# Editing a nanobody against an Alistipes PepSY-like protein

The target is a PepSY-like domain-containing protein from Alistipes.

Target sequence: MKKLLFWLLALVSAAAMQACDDHDDDRHLLPHQLPQAVTEFIAQQYPGSRIIGGERERNPLYVLEVDIVDGTALREVRFDAADRWVQTKTEILLSEVPPVVLDALRASQYGTWRIDEVDHYASPAREWYRFELDDPVSGREAEVDMLPDGTLI

Starting nanobody, numbered sequentially along the chain: EVQLVESGGGLVQPGGSLTLSCAASGFTVSTYIMAWYRQAPGKKRELVAGISVGGYTRYMDSVKGRFTISRDNAKNSVYLQMNSLRAEDTAVYYCARADFTISSSYWDVVSWGQGTLVTVSS

Predicted complex (target, then binder):
């Protein structure tokens, strides 16, 4: 939802940049501007998905993030400087989280915190769930990563 | 059938104490967030205190240090000990069964009790 709104705004900004000319800002990439290795990976891993666009990132783990629509899922597919897949983030509903993961979170020190977002992550080595939490009493925020078996990382 | 039955409300003088009880049936209290909410006349219902599945507690700032939420799993019941009561604590108090949600709200309240009135006045 937030990412899709960002892309609508980015498309308007790209059109305005063309009308205003000549800035060297190429952080936003249209689908045809993506490396062939990236588009081939997405077509193979997420068949039938539609690429919305990409963004260059300054991040220790990845330098390119590609947004796709895969059925009803909105995914952020991330690649390193060699165009190799690093991870895919998908924003999910609580109903899509395995019960053992939610039960472990409920039992944890975060059991009274508010959940702002939950995402599913996949990488070559593993998958996990990331909860973005806030404590409305203290105003503190936390990111909590959990394995599918309910282990907190 | 899920039921939450509150008791223990009444009239008390400022500085006094009350214990509210919530007897639950149709589910196990230790498998949900259990909470007390209150609604003063003309105001929206607000969270007072909560206890997580794991037993972690939380309180709104205005009651911290005066109120204590607790859970007795053997009796399938939740309690709110209210000490040093003030006139502004006057409200209908509701027991609630809650769980996580992704929203701007605190929690998803899935069941409410009928409420018990607490009146603090001279």
């Amino acid at each position: 939802m937030k990412k899709l709104l960002f892309w609508l705004l980015a498309l308007v900004s790209a059109a305005a940049m063309q009308a205003c000319d000549d800035h060297d800002d190429d952080r936003h990439l249209l689908p045809h501007q993506l490396p062939q290795a990236v588009t081939e990976f997405i077509a193979q891993q997420y068949p039938g998905s539609r690429i919305i666009g990409g963004e260059r990132e300054r991040n220790p783990l990845y330098v390119l993030e590609v947004d796709i629509v895969d059925g009803t899922a909105l995914r952020e597919v991330r690649f390193d400087a060699a165009d190799r897949w690093v991870q895919t983030k998908t924003e999910i509903l609580l109903s899509e989280v395995p019960p053992v993961v939610l039960d472990a979170l409920r039992a944890s020190q975060y059991g009274t915190w508010r959940i702002d977002e939950v995402d599913h992550y996949a990488s070559p080595a593993r998958e996990w769930y990331r909860f973005e939490l806030d404590d409305p009493v203290s105003g503190r925020e936390a990111e909590v990563d959990m394995l599918p078996d309910g282990t907190l990382i | 059938e899920v039921q939450l039955v509150e008791s223990g409300g009444g009239l008390v003088q400022p500085g006094g104490s009350l214990t509210l009880s919530c007897a639950a049936s149709g589910f196990t209290v230790s498998t949900y967030i259990m909470a007390w909410y209150r609604q003063a006349p003309g105001k929206k219902r607000e969270l007072v205190a909560g206890i997580s599945v794991g037993g972690y507690t939380r309180y709104m700032d205005s009651v911290k240090g005066r109120f204590t939420i607790s859970r007795d799993n053997a009796k399938n019941s939740v309690y709110l000990q209210m000490n040093s009561l003030r006139a502004e604590d006057t409200a209908v108090y509701y027991c609630a069964r809650a769980d996580f949600t992704i929203s701007s709200s605190y929690w998803d309240v899935v069941s409410w009790g009928q409420g018990t009135l607490v009146t603090v006045s001279s």

Every structure and outcome here is a computer prediction, with nothing measured in a lab.

## Round 1

In the binder, V53 of CDR2 rests against target R106, and T101 of CDR3 grazes target L94 and I115. What do V53D and T101Y do?

Result: The variant is predicted to bind far worse and has no reliable pose. An aspartate near arginine looks attractive, but lost nonpolar packing or tyrosine's bulk may outweigh that.

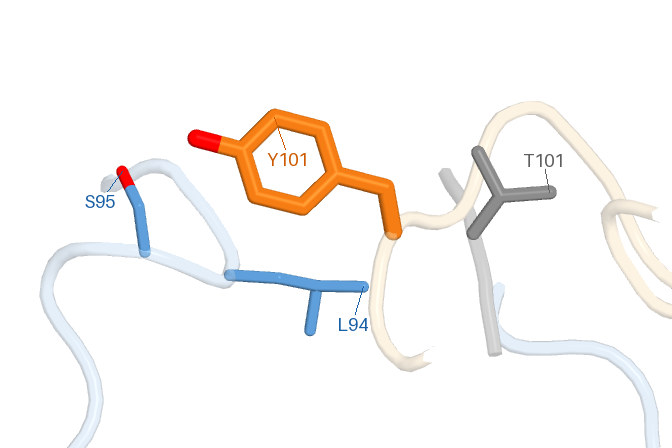
T101Y laid onto the earlier pose near target L94 and S95, with the old side chain gray, the new one orange and target residues blue. The close-ups each come from a single predicted structure, whose polar contacts are dashed; only those that persist from model to model count as bonds in the text.

## Round 2

In CDR2, S52 sits against target G111, and Y56 covers target S108 and Q109. Can S52L and Y56L serve this loop?

Result: This is a much poorer predicted binder, with uncertain placement. Leucine may crowd the space serine occupies or cover the loop less well than tyrosine.

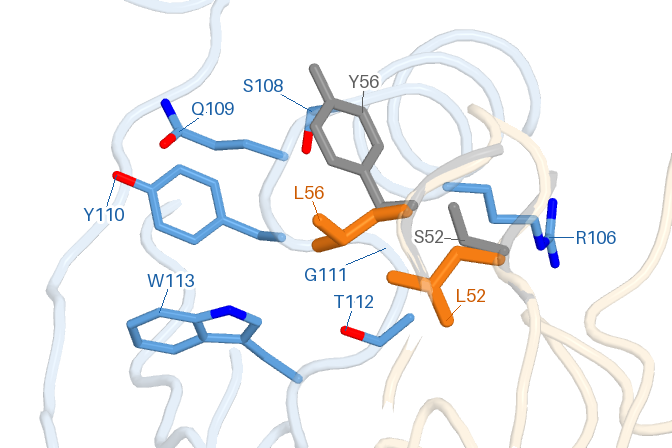
S52L and Y56L laid onto the earlier pose, beside target S108, Q109 and G111.

## Round 3

Binder R58 in CDR2 contacts target T112 and P136, while T101 skims target L94 and I115. How do R58D and T101V fare?

Result: The pair is predicted to bind worse. Without a dependable pose, contacts cannot tell us whether charge reversal or the lost hydroxyl matters.

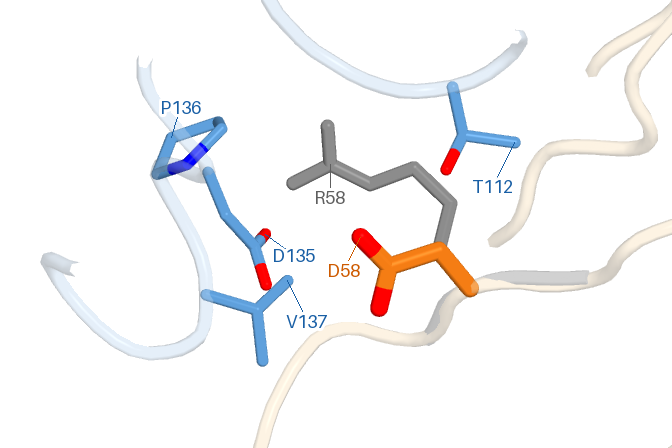
R58D laid onto the earlier pose, near target T112 and P136.

## Round 4

In CDR3, I102 lies against target L94, I115 and E117, and S103 makes a backbone hydrogen bond to target R114. What follows from I102L and S103G?

Result: The variant is predicted to bind better and becomes the working design. L102 keeps those partners and adds target V118, G103 hydrogen-bonds backbone to backbone with target I115, and binder R58 gains target V137. Glycine's flexibility may let the loop pair with the target strand, though neither edit is tested alone.

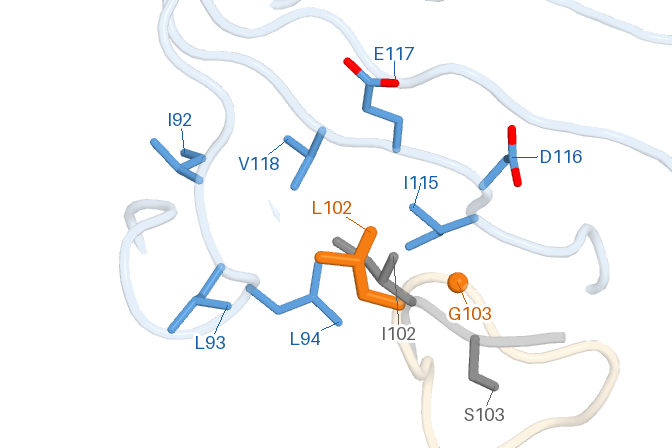
I102L and S103G beside target L94, I115, E117 and V118.

## Round 5

Binder G54 in CDR2 brushes target R106 and A107, and Y56 meets target S108 and Q109. What about G54P with Y56M?

Result: It is predicted to bind far worse, with no trustworthy pose. Proline may forbid a turn that glycine allows, and methionine lacks tyrosine's flat face.

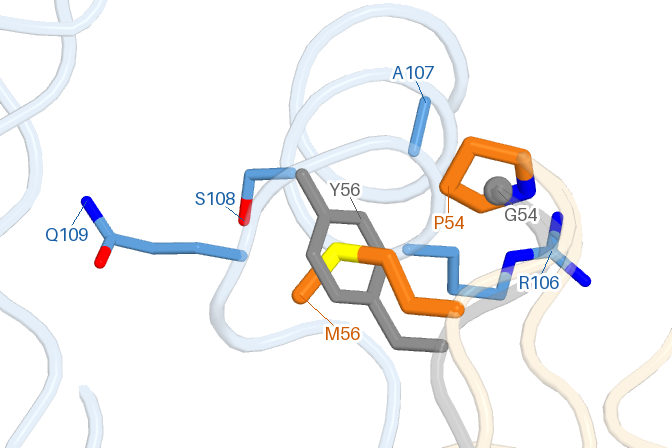
G54P and Y56M near target R106, A107, S108 and Q109.

## Round 6

Binder L102 nestles among target L94, I115, E117 and V118, while Y106 in CDR3 just reaches target R114. How do L102W and Y106F compare?

Result: They make a much poorer predicted binder that cannot be placed confidently. Tryptophan may overfill leucine's site, although the lost tyrosine hydroxyl could contribute.

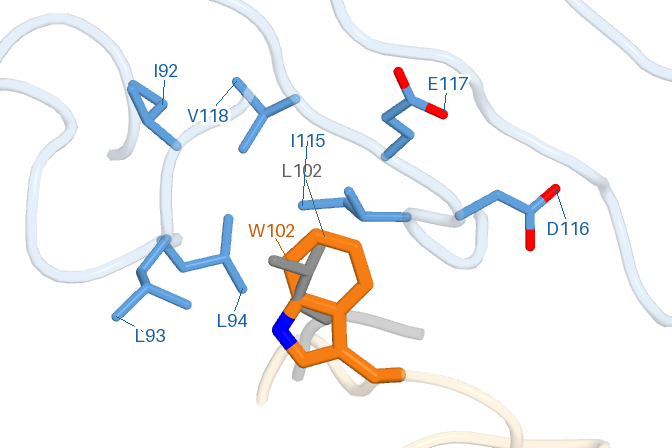
L102W among target L94, I115, E117 and V118.

## Round 7

Binder Y56 leans on target S108 and Q109, and T101 lightly touches target L94 and I115. What happens with Y56Q and T101L?

Result: The variant is predicted to bind far worse, and its pose is unresolved. Glutamine's polarity may be no substitute for a ring, or leucine may disturb CDR3.

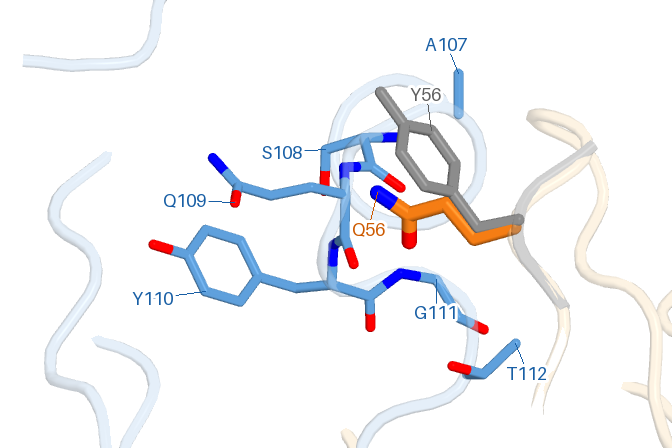
Y56Q laid onto the earlier pose, near target S108 and Q109.

## Round 8

Binder S104 and Y106, both in CDR3, only graze target R114. Where do S104D and Y106G take the design?

Result: It is predicted to bind worse. Both new residues still graze target R114, and no salt bridge forms, so the contacts leave the decline unexplained.

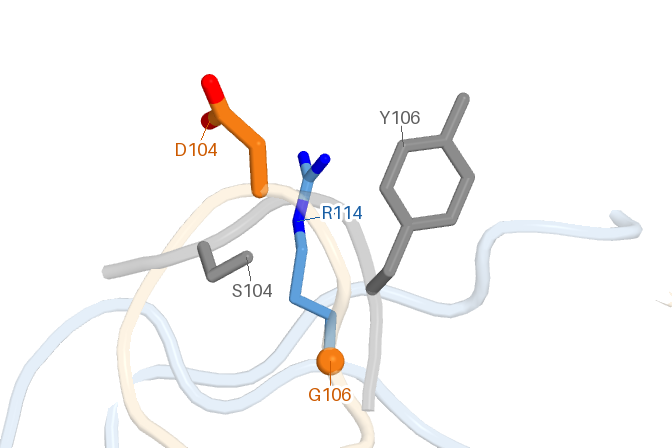
S104D and Y106G beside target R114.

## Round 9

Binder G54 skirts target R106 and A107, as S104 does target R114. What do you expect from G54N and S104K?

Result: A much poorer predicted binder emerges, without a credible pose. Asparagine may crowd the CDR2 turn, and lysine may be repelled by target R114.

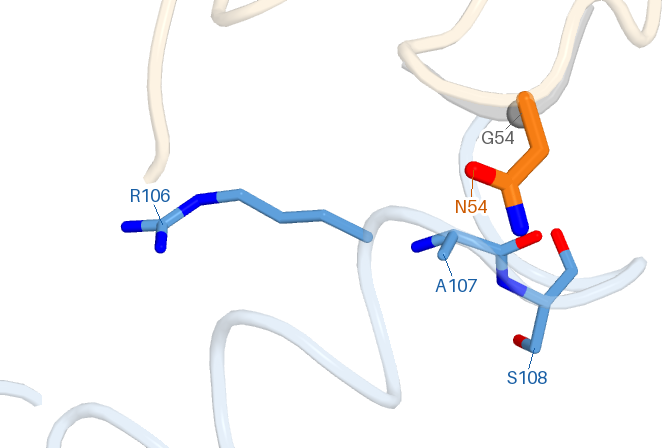
G54N laid onto the earlier pose, near target R106 and A107.

## Round 10

Binder Y56 covers target S108 and Q109, and D99 in CDR3 forms a salt bridge with target R106. What comes of Y56P and D99A?

Result: The pair is predicted to bind far worse, with placement in doubt. Alanine cannot pair with a charge, and proline replaces an aromatic face while constraining the backbone, so either could be responsible.

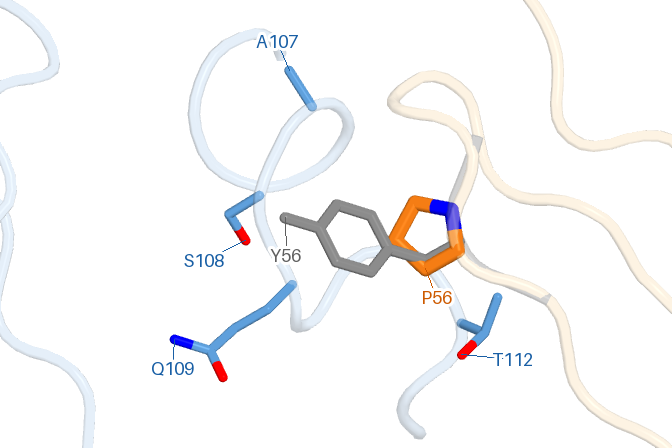
Y56P laid onto the earlier pose, near target S108 and Q109.

## Round 11

Binder F100 in CDR3 fits against target L105, R106, G111 and I115, and Y56 against target S108 and Q109. How about Y56N with F100V?

Result: This is a far poorer predicted binder, lacking a reliable pose. Valine may be too short to span the target's helix and strand, and asparagine offers less surface than tyrosine.

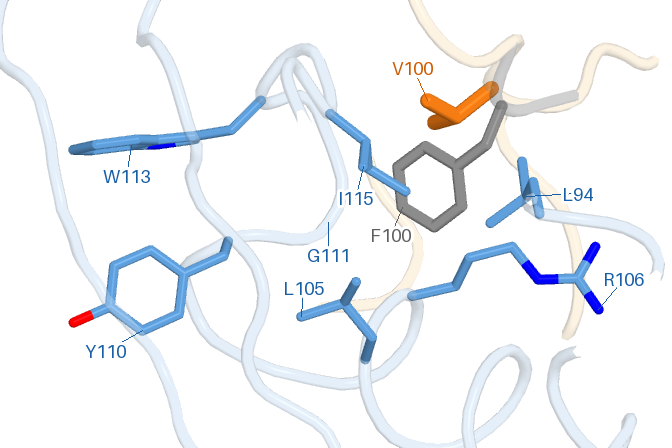
F100V among target L105, R106, G111 and I115.

## Round 12

Binder T101 has only glancing contact with target L94 and I115, and S104 with target R114. What do T101L and S104A change?

Result: The variant is predicted to bind far worse and has no dependable pose. Such light contacts do not explain this; perhaps the two hydroxyls help shape CDR3.

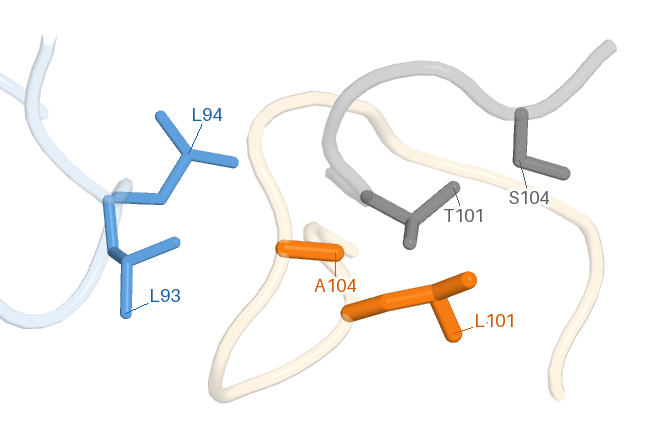
T101L and S104A, with target L93 and L94.

## Round 13

Binder G54 brushes target R106 and A107, and G103 pairs with the backbone of target I115. What is the effect of G54Y and G103N?

Result: Together they give a much poorer predicted binder of uncertain orientation. Either site may depend on glycine's small size or backbone freedom.

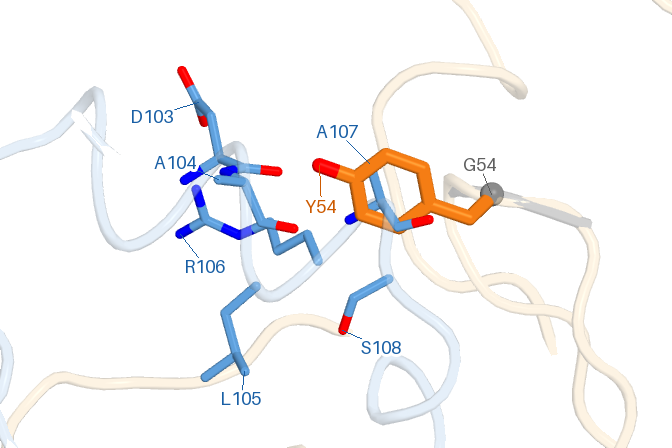
G54Y laid onto the earlier pose, near target R106 and A107.

## Round 14

Binder F100 contacts target L105, R106, G111 and I115, while V110, further along CDR3, has no steady target partner. How do F100L and V110L fare?

Result: The variant is predicted to bind far better and becomes the working design. L100 keeps the same partners, L110 still has none, and binder L102 trades target V118 for D116. These small shifts do not explain so large a gain. Leucine at 100 may fit more easily than phenylalanine while reaching further than valine, or L110 may support the loop.

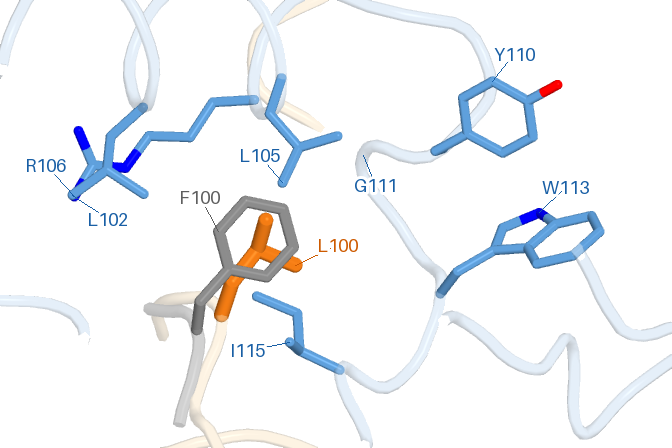
F100L among target L105, R106, G111 and I115.

## Round 15

Binder S52 abuts target G111, and G103 hydrogen-bonds to the backbone of target I115. What happens with S52H and G103N?

Result: The pair is predicted to bind far worse, with no convincing pose. Both edits add bulk where the chains probably need to approach closely.

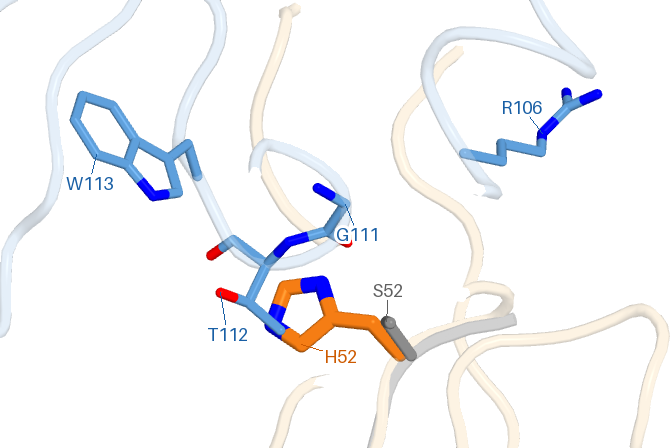
S52H laid onto the earlier pose, near target G111 and T112.

## Round 16

Binder Y56 rests on target S108 and Q109, and S104 now makes a backbone hydrogen bond to target R114. What do Y56L and S104Q bring?

Result: This is a poorer predicted binder. L56 retains only target Q109, Q104 merely grazes target R114, and binder Y106 loses a hydrogen bond to the backbone of target T112. Reduced packing and lost hydrogen bonds may both contribute.

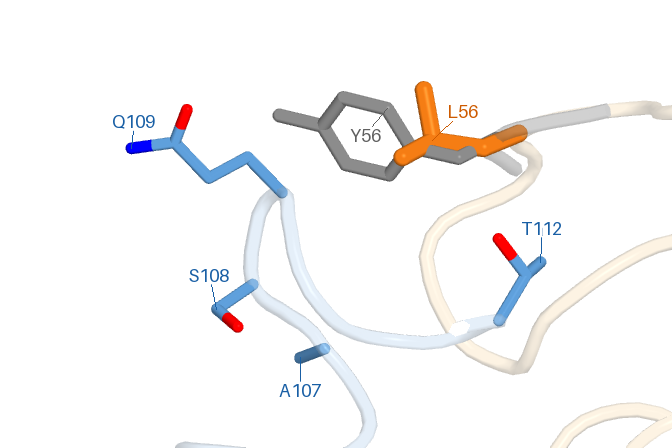
Y56L beside target S108, Q109 and T112.

## Round 17

Binder I33 in CDR1 skims target G111, and Y56 covers target S108 and Q109. How do I33V and Y56K compare?

Result: The variant is predicted to bind far worse, and its placement is unreliable. Flexible, charged lysine may replace the ring poorly, though the shorter residue at 33 could also matter.

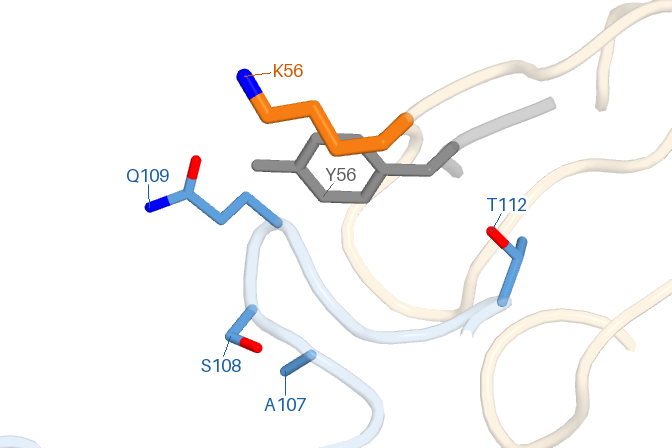
Y56K beside target S108 and Q109.

## Round 18

Binder R58 touches target V137, while binder Y106 contacts target R114 and P136 and hydrogen-bonds to the backbone of target T112. What follows from R58T and Y106Q?

Result: This is a better predicted binder and becomes the working design. T58 rests against target T112. Q106 keeps the hydrogen bond and target P136 but gives up target R114. Smaller, neutral polar residues may fit better around T112, although the edits cannot be credited separately.

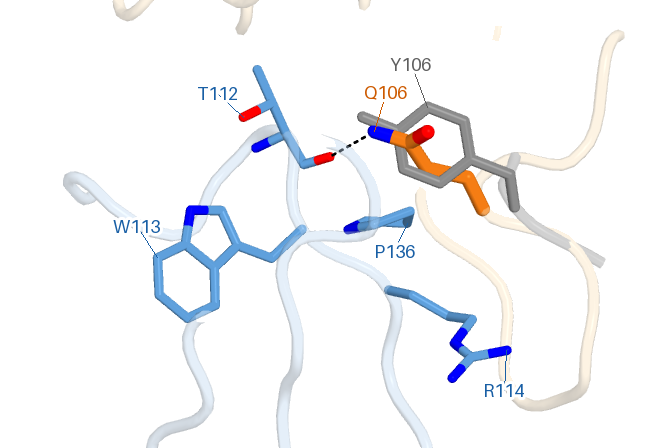
Y106Q beside target T112, R114 and P136.

## What this target wants from a binder

The best design carries R58T, F100L, I102L, S103G, Y106Q and V110L. It is predicted to bind far better than the start, with a confidently modelled interface.

Final sequence: EVQLVESGGGLVQPGGSLTLSCAASGFTVSTYIMAWYRQAPGKKRELVAGISVGGYTTYMDSVKGRFTISRDNAKNSVYLQMNSLRAEDTAVYYCARADLTLGSSQWDVLSWGQGTLVTVSS

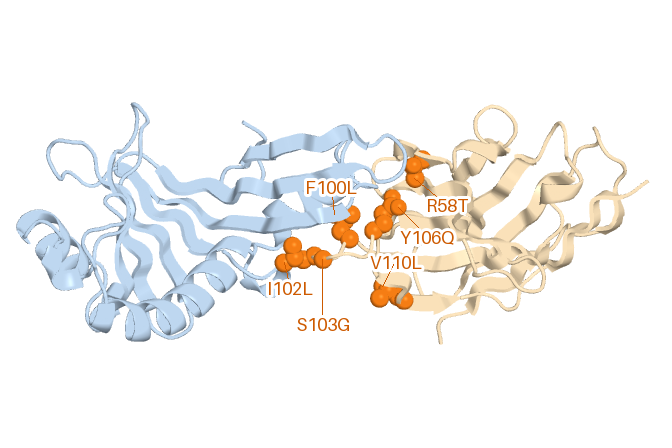
The final complex, with the target pale blue, the binder pale orange and side chains that differ from the start as orange spheres.

In CDR3, the predictions favor medium-sized hydrophobic side chains: L100 against target L105, R106 and I115, and L102 against target L94 and the strand from I115 to E117. Around them, they favor acidic D99 paired with target R106, flexible G103 bonding to the backbone of target I115, and the donors Q106 and W107 bonding to the backbone of target T112.

In CDR2, they favor small S52 against target G111, nonpolar V53 against target R106, aromatic Y56 over target S108 and Q109, and compact, neutral T58 against target T112.

They argue against bulk at binder positions 52, 54 and 103, valine at 100, tryptophan at 102, aspartate at 53 or 58, and removing the charge at 99. Every variant replacing binder Y56, T101 or S104 is predicted to bind worse, so even lightly contacting positions deserve care. Because all edits come in pairs, each preference for a single position remains an inference.